# Fitting an antibody to an acidic carrier domain

The site on this Nocardia carrier domain-containing protein posed a problem of mixed chemistry. Its many carboxylates needed water or polar partners, while an arginine and several hydrophobic side chains lay nearby. An antibody Fv had to accommodate them all.

Target sequence: MTQSTEIDADIRDAMVDIVAGVLELDAAEISWNGDFREDYDADSLQGIQILAALERRFGIIISPERLPEMVTLASTYALVLEALAEAGGGNGAR

Starting antibody: VH: EVQLQQSGPELVRPGASMKISCKASGYTFTDDYMNWVKQSHGKNLEWIGLISPKKGSKSYNQKFKGKATLTVDKSSSTAYMELLSLTSEDSAVYYCARTPGSSSLPSNIDYWGQGTTLTVSS VL: QAVVTQESALTTSPGETVTLTCRSSTGAVTTGYQANWVQEKPDHLFTGLIGGTSNRFPGVPARFSGSLIGDKAALTITGAQTEDEAIYFCALAVPGDPVFGGGTKLTVL

Folding the sequences together gives this model.
Amino acid sequence: MTQSTEIDADIRDAMVDIVAGVLELDAAEISWNGDFREDYDADSLQGIQILAALERRFGIIISPERLPEMVTLASTYALVLEALAEAGGGNGAR
Amino acid sequence: EVQLQQSGPELVRPGASMKISCKASGYTFTDDYMNWVKQSHGKNLEWIGLISPKKGSKSYNQKFKGKATLTVDKSSSTAYMELLSLTSEDSAVYYCARTPGSSSLPSNIDYWGQGTTLTVSS
Amino acid sequence: QAVVTQESALTTSPGETVTLTCRSSTGAVTTGYQANWVQEKPDHLFTGLIGGTSNRFPGVPARFSGSLIGDKAALTITGAQTEDEAIYFCALAVPGDPVFGGGTKLTVL
């Protein structure tokens, strides 16, 4: 992925719905930079559940070693974009 | 007739804290979300954060974490914002503003309070 | 951090159609940015006009409409009235939290 700042609203909305569903919150309650643990009381199981749900929804692989980076919607979005780019690049074509 | 009635203007010294109230009427307080917005120099608007009166959960603009604390009192249909460690940069007009509960993001702000002017004297 | 940009000032006349725009530094504005238009009249009187890009809030006069034009969100006032003289802000979800533009001062002469 080139250095685009363009927002993919479909990816954002799907990701937010997953995170909100796992955390048992409404989508509007989660701020972009809100901390899943500190601000929303997320635990380790919920982190794993979010990772797994993202992998299923987007058809991507996110190494479990990267779970500590899944702190906010912002950092999670960056991971999803990176994984999508790797999946496309890994196949060599569109 | 949704109304958001804010507390009156404040003059405070640097380093103090102050709390702004926002009393809601004309709708079910716990059905919707309450935003807080800062207006600097009579122009620039910045979103501070959002609180869910139903769940008490809070979302903050990162710039205002540690500066603002959002709370609610469901029994009086009142939202509060406390501002801490005040400096002259905190002098502004502050608004409470509603996001309807059907919104999927902290957006679609429809009703606004009348504003509370805060002056931090140096 | 995204920057949301609006015209600083526009002038129109009663009965004319005027369009205010709202651009994002992140690229083309889509409906997913959920443009929110608000009006500020003197003495800090804020009124929401449009949410979700094009959805007029209850009680807002029909002359106000929201849309996308090119790569920007737009507020169109069809048949401007003298009471429409105000400052108009847009806010965009960029990426998720609202970011306000600098506001457009509309003069109706």

All structures and binding effects here were model predictions, and experiments might show otherwise. Each step was compared with the template, the best design up to that point. Numbering ran sequentially along each chain.

## Step 1

Heavy-chain Leu105 was changed to Tyr and light-chain Pro95 to Val. The leucine had grazed target Arg12 and Ala28; the proline had rested against target Ile7 and Trp32, its backbone hydrogen-bonding to Arg12.

The variant ranked better and became the template. In a shifted pose, Val95 met target Arg12, Val16, Trp32 and Leu73 and formed a backbone-to-backbone hydrogen bond with Trp32, while Tyr105 made no lasting contact. Valine offers a backbone NH that proline lacks, which may have helped, but neither change was tested alone.

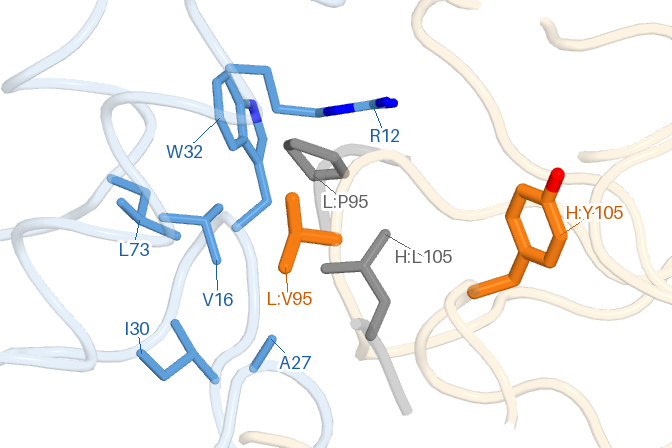
Light-chain Pro95 to Val and heavy-chain Leu105 to Tyr, with the old binder laid onto the new pose, old side chains gray, new ones orange, and target residues including Arg12, Val16 and Trp32 blue. Throughout, dashed lines are the polar contacts of just the one model drawn; only those that persist from model to model count as bonds in the text.

## Step 2

Light-chain Gln34 to Leu was paired with light-chain Val94 to Phe. The glutamine had brushed target Arg12, and the valine had packed against target Ile7, Arg12 and Trp32.

This pair was expected to reduce affinity and was dropped. Phe94 kept the same partners, Leu34 had no steady one, and light-chain Val95 lost target Leu73. The larger ring may have nudged its loop.

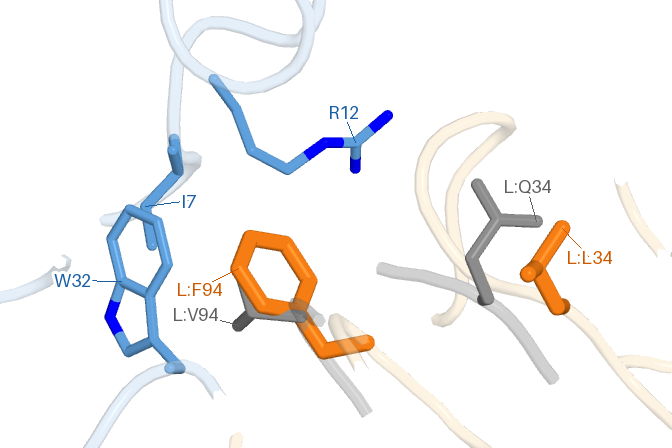
Light-chain Val94 to Phe and Gln34 to Leu, with target Ile7, Arg12 and Trp32.

## Step 3

Heavy-chain Tyr33 to Leu came with light-chain Val95 to Gly. The tyrosine had hydrogen-bonded to target Asp26 and touched Ala28; the valine had covered the patch around target Trp32.

The design ranked far worse and was discarded. No reliable pose emerged. Glycine may have sacrificed packing and loosened the loop, though its effect could not be separated from the leucine's.

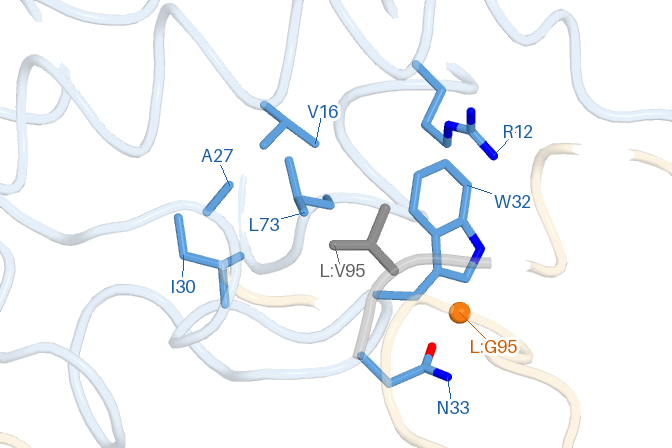
Light-chain Val95 to Gly, laid onto the template's pose near target Arg12, Val16, Trp32 and Leu73.

## Step 4

The changes were heavy-chain Ser57 to Thr, heavy-chain Tyr105 to Gly and light-chain Val94 to Ser. Ser57 had hydrogen-bonded to target Glu29, Tyr105 had lacked a steady partner, and Val94 had contacted target Ile7, Arg12 and Trp32.

Together they ranked worse, so the template stayed. Thr57 reached target Leu25 and Tyr40, and Gly105 skimmed Ala28. Ser94 made only a backbone hydrogen bond to target Arg12, so lost hydrophobic packing was a plausible cost.

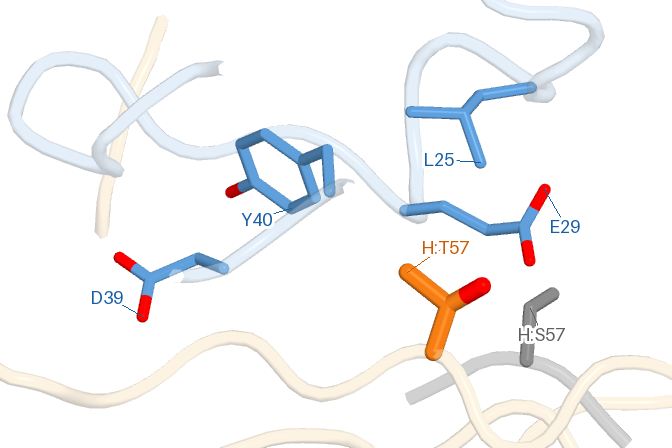
Heavy-chain Ser57 to Thr, with target Leu25, Glu29 and Tyr40.

## Step 5

Heavy-chain Lys55 to Ile joined light-chain Thr26 to Asn and Thr31 to Val. The lysine had formed salt bridges with target Asp26 and Glu29 and hydrogen-bonded to the Glu24 backbone. Thr26 had lightly touched target Thr5, and Thr31 target Ala9 and Arg12.

Affinity was expected to fall sharply, and the changes were rejected. The variant could not be placed with confidence. Replacing an amine with hydrocarbon beside an acidic loop was one possible cause.

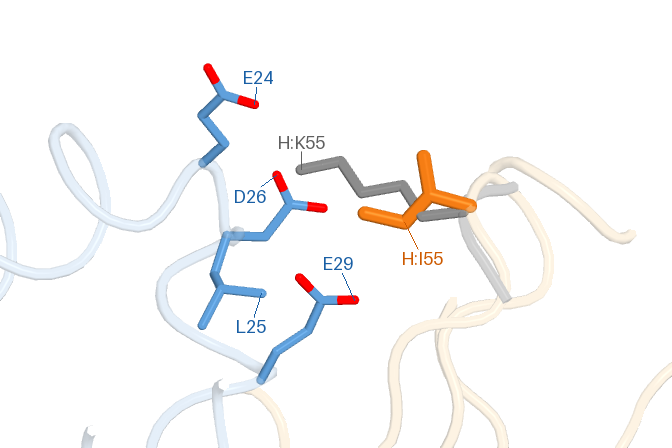
Heavy-chain Lys55 to Ile, laid onto the template's pose near target Glu24, Asp26 and Glu29.

## Step 6

Heavy-chain Tyr33 to Val was tried alone. The tyrosine had lain against target Asp26 and Ala28, hydrogen-bonding to the aspartate.

The change was expected to enhance affinity and entered the template. Val33 packed against target Ala28 and Glu29, and heavy-chain Lys54 gained a salt bridge to Asp26, while heavy-chain Lys55 and Lys65 lost their salt bridges. The smaller side chain may have let the surfaces settle together more comfortably.

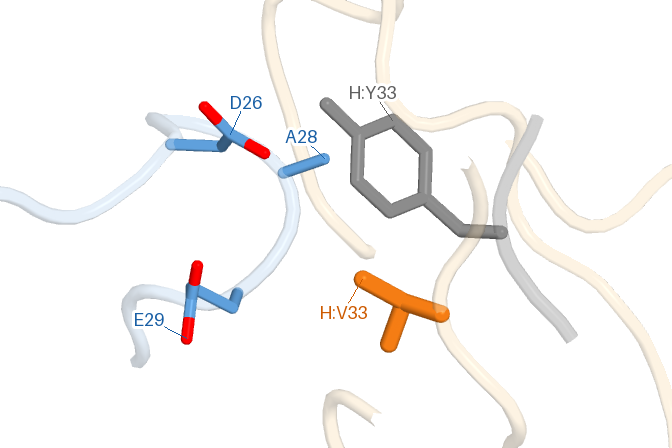
Heavy-chain Tyr33 to Val, with target Asp26, Ala28 and Glu29.

## Step 7

Heavy-chain Ser57 to Ile accompanied light-chain Thr30 to Pro. The serine had hydrogen-bonded to target Glu29, and the threonine had touched target Glu6.

The ranking hardly moved, and the template was retained. Ile57 contacted target Leu25, Glu29 and Tyr40, while Pro30 met target Ser4 and Thr5. New packing may have offset the lost hydrogen bond and other losses around Glu29.

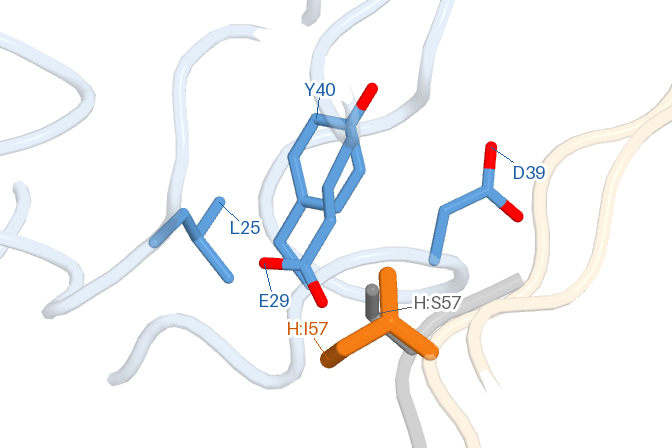
Heavy-chain Ser57 to Ile, with target Leu25, Glu29 and Tyr40.

## Step 8

Light-chain Gly32 to Phe was combined with light-chain Gly96 to Leu. The Gly32 backbone had hydrogen-bonded to target Arg12, and Gly96 had skimmed target Ile30, Ser31 and Trp32.

Ranking far worse, this variant was set aside. Phe32 kept the bond and added packing against Arg12, and Leu96 pressed on Ile30 and Ser31, but light-chain Val94 lost its contact with target Ile7 and its bond to Arg12. Either glycine may have provided necessary room or backbone freedom.

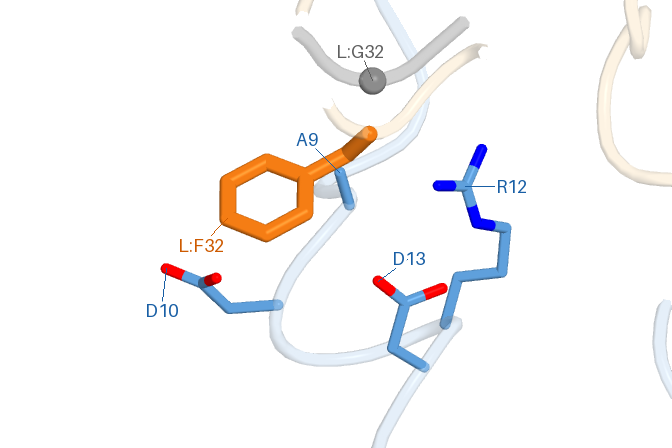
Light-chain Gly32 to Phe near target Ala9, Arg12 and Asp13, with the old binder laid onto the new pose.

## Step 9

The sole change was light-chain Val94 to Thr. The valine had sat against target Ile7, Arg12 and Trp32, with a backbone hydrogen bond to Arg12.

It was expected to reduce affinity greatly and was not kept. Threonine preserved all those contacts, so they did not explain the result. Because the two side chains have similar shapes, the cost of burying a hydroxyl was a likely reason.

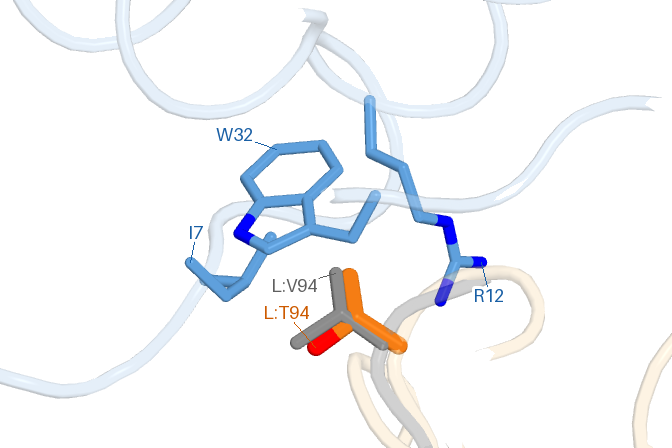
Light-chain Val94 to Thr, with target Ile7, Arg12 and Trp32.

## Step 10

Heavy-chain Ser57 to Thr was paired with heavy-chain Tyr105 to Trp. The serine had bonded to target Glu29; in this template, the tyrosine had leaned on target Arg12 and hydrogen-bonded to it and Asp13.

Predicted affinity was essentially unchanged, and the template stood. Thr57 kept the Glu29 bond and reached target Tyr40, while Trp105 packed against Arg12 and Asp13 without hydrogen bonds. Gains and losses may have cancelled.

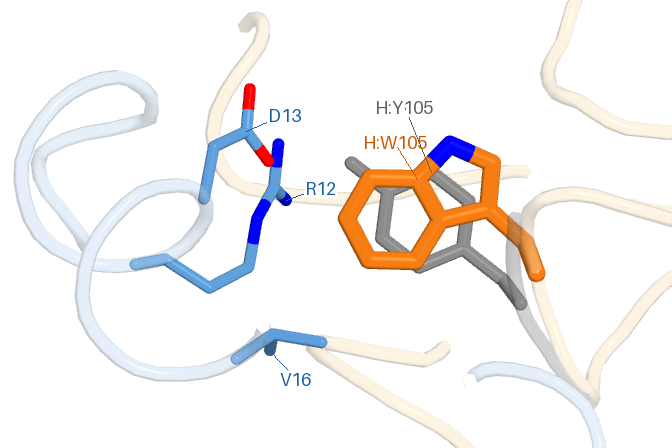
Heavy-chain Tyr105 to Trp, with target Arg12, Asp13 and Val16.

## Step 11

Heavy-chain Ser103 to Thr came with light-chain Tyr33 to Gln. The serine had only grazed target Ala27 and Ala28, and the tyrosine target Arg12.

The pair ranked far worse and was abandoned. No dependable pose was found. Such faint original contacts did not explain the loss, although either residue might have supported loop shape.

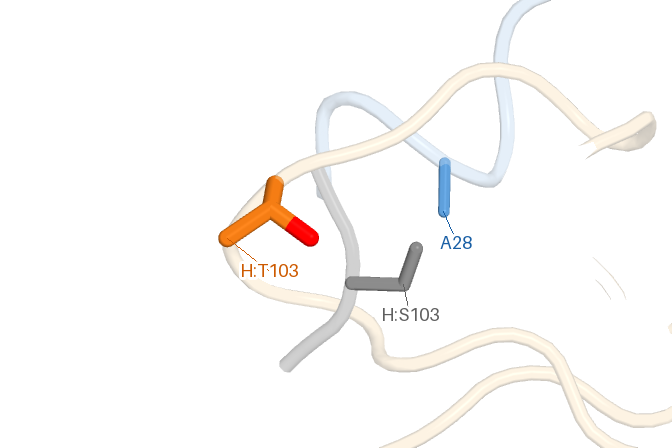
Heavy-chain Ser103 to Thr, with target Ala28.

## Step 12

Heavy-chain Ser103 to Asn joined light-chain Thr30 to Phe. The serine had brushed target Ala27 and Ala28, and the threonine had rested on target Glu6.

A large reduction in affinity was expected, so neither was adopted. Asn103 had no stable partner and Phe30 still met Glu6. Light-chain Val95 gained contacts while light-chain Val94 and Asp97 lost some, leaving no clear cause.

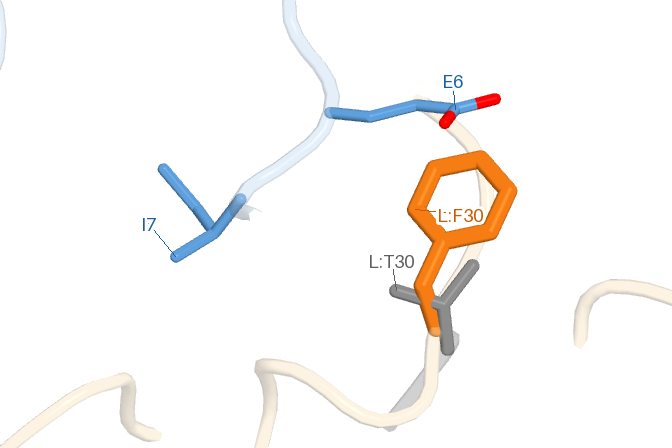
Light-chain Thr30 to Phe, with target Glu6 and Ile7.

## Step 13

Heavy-chain Ser57 to Thr was combined with light-chain Thr26 to Ala and Ala93 to Ser. Only Ser57 had held a steady contact, its hydrogen bond to target Glu29.

This design ranked better and became the template. Thr57 kept that bond and packed against target Leu25, Glu29 and Tyr40, while Ala26 and Ser93 had no steady partners. Threonine's hydroxyl and methyl plausibly suited this mixed surface, but it had brought no net gain in steps 4 and 10, so the light-chain changes may have contributed indirectly.

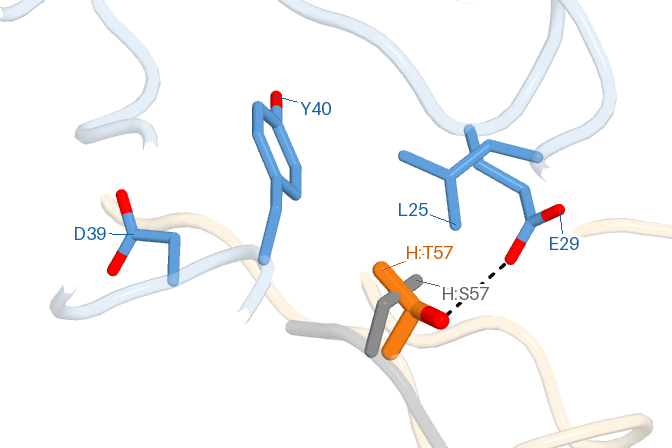
Heavy-chain Ser57 to Thr, with target Leu25, Glu29, Asp39 and Tyr40.

## Step 14

Heavy-chain Lys58 to Arg and Ser104 to Ile accompanied light-chain Val94 to Thr. The lysine had grazed target Asp39 and Tyr40, the serine had lacked a lasting contact, and the valine had covered target Ile7, Arg12 and Trp32.

The combination ranked far worse and was dropped. Arg58 and Thr94 kept their predecessors' partners, and Ile104 just reached target Ala27. Step 9 pointed to the threonine as the likeliest liability.

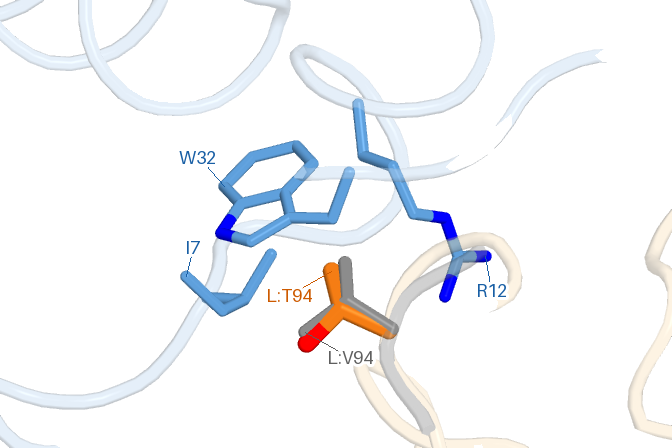
Light-chain Val94 to Thr, beside target Ile7, Arg12 and Trp32.

## Step 15

Heavy-chain Leu50 to Pro was paired with heavy-chain Lys58 to Arg. The leucine had packed against target Glu29, and the lysine had lightly touched target Asp39 and Tyr40.

These changes were expected to enhance affinity, and both were kept. Pro50 merely brushed target Ser31, and Arg58 target Asp39, so direct contacts did not account for the gain. A subtle reshaping of the loop was possible.

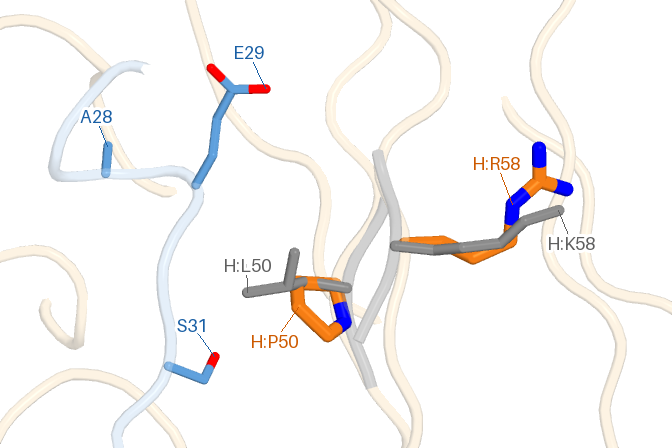
Heavy-chain Leu50 to Pro and Lys58 to Arg, with target Ala28, Glu29 and Ser31.

## What the predictions favored

The step 15 design was the best overall and ranked far better than the start, with a confidently predicted interface. It carried heavy-chain Val33, Pro50, Thr57, Arg58 and Tyr105, and light-chain Ala26, Ser93 and Val95.

Final antibody: VH: EVQLQQSGPELVRPGASMKISCKASGYTFTDDVMNWVKQSHGKNLEWIGPISPKKGTRSYNQKFKGKATLTVDKSSSTAYMELLSLTSEDSAVYYCARTPGSSSYPSNIDYWGQGTTLTVSS VL: QAVVTQESALTTSPGETVTLTCRSSAGAVTTGYQANWVQEKPDHLFTGLIGGTSNRFPGVPARFSGSLIGDKAALTITGAQTEDEAIYFCALSVVGDPVFGGGTKLTVL

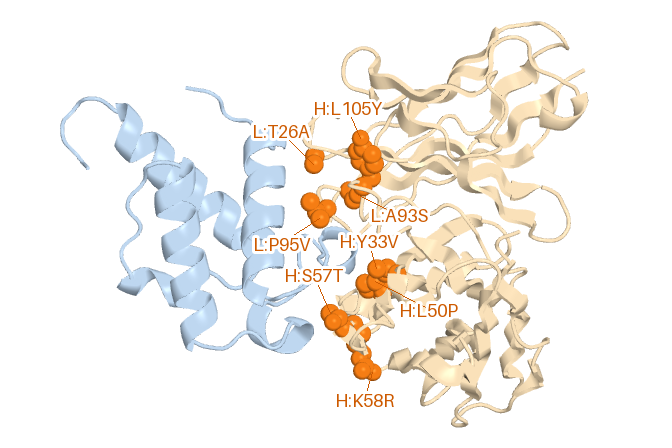
The final complex, with the target pale blue, the antibody pale orange and side chains that differ from the start as orange spheres.

The predictions favored compact hydrophobic side chains, here valines, at light-chain positions 94 and 95, covering target Ile7, Arg12, Val16 and Trp32. Hydrogen bonds framed this patch, joining the light-chain Gly32 backbone to target Arg12 and light-chain Asp97 to target Trp32 and Asn33.

Along the acidic stretch, they favored valine over tyrosine at heavy-chain position 33, with amines and small hydroxyl side chains nearby. Heavy-chain Lys54 met target Asp26, heavy-chain Lys55 met the target Glu24 backbone, and heavy-chain Ser52 and Thr57 bonded to target Glu29.

The clearest thing to avoid was a polar side chain at light-chain position 94. Combined changes also cautioned, less conclusively, against bulk at light-chain positions 32, 94 and 96, glycine at light-chain position 95, and replacing light-chain Tyr33 or heavy-chain Lys55 or Ser103.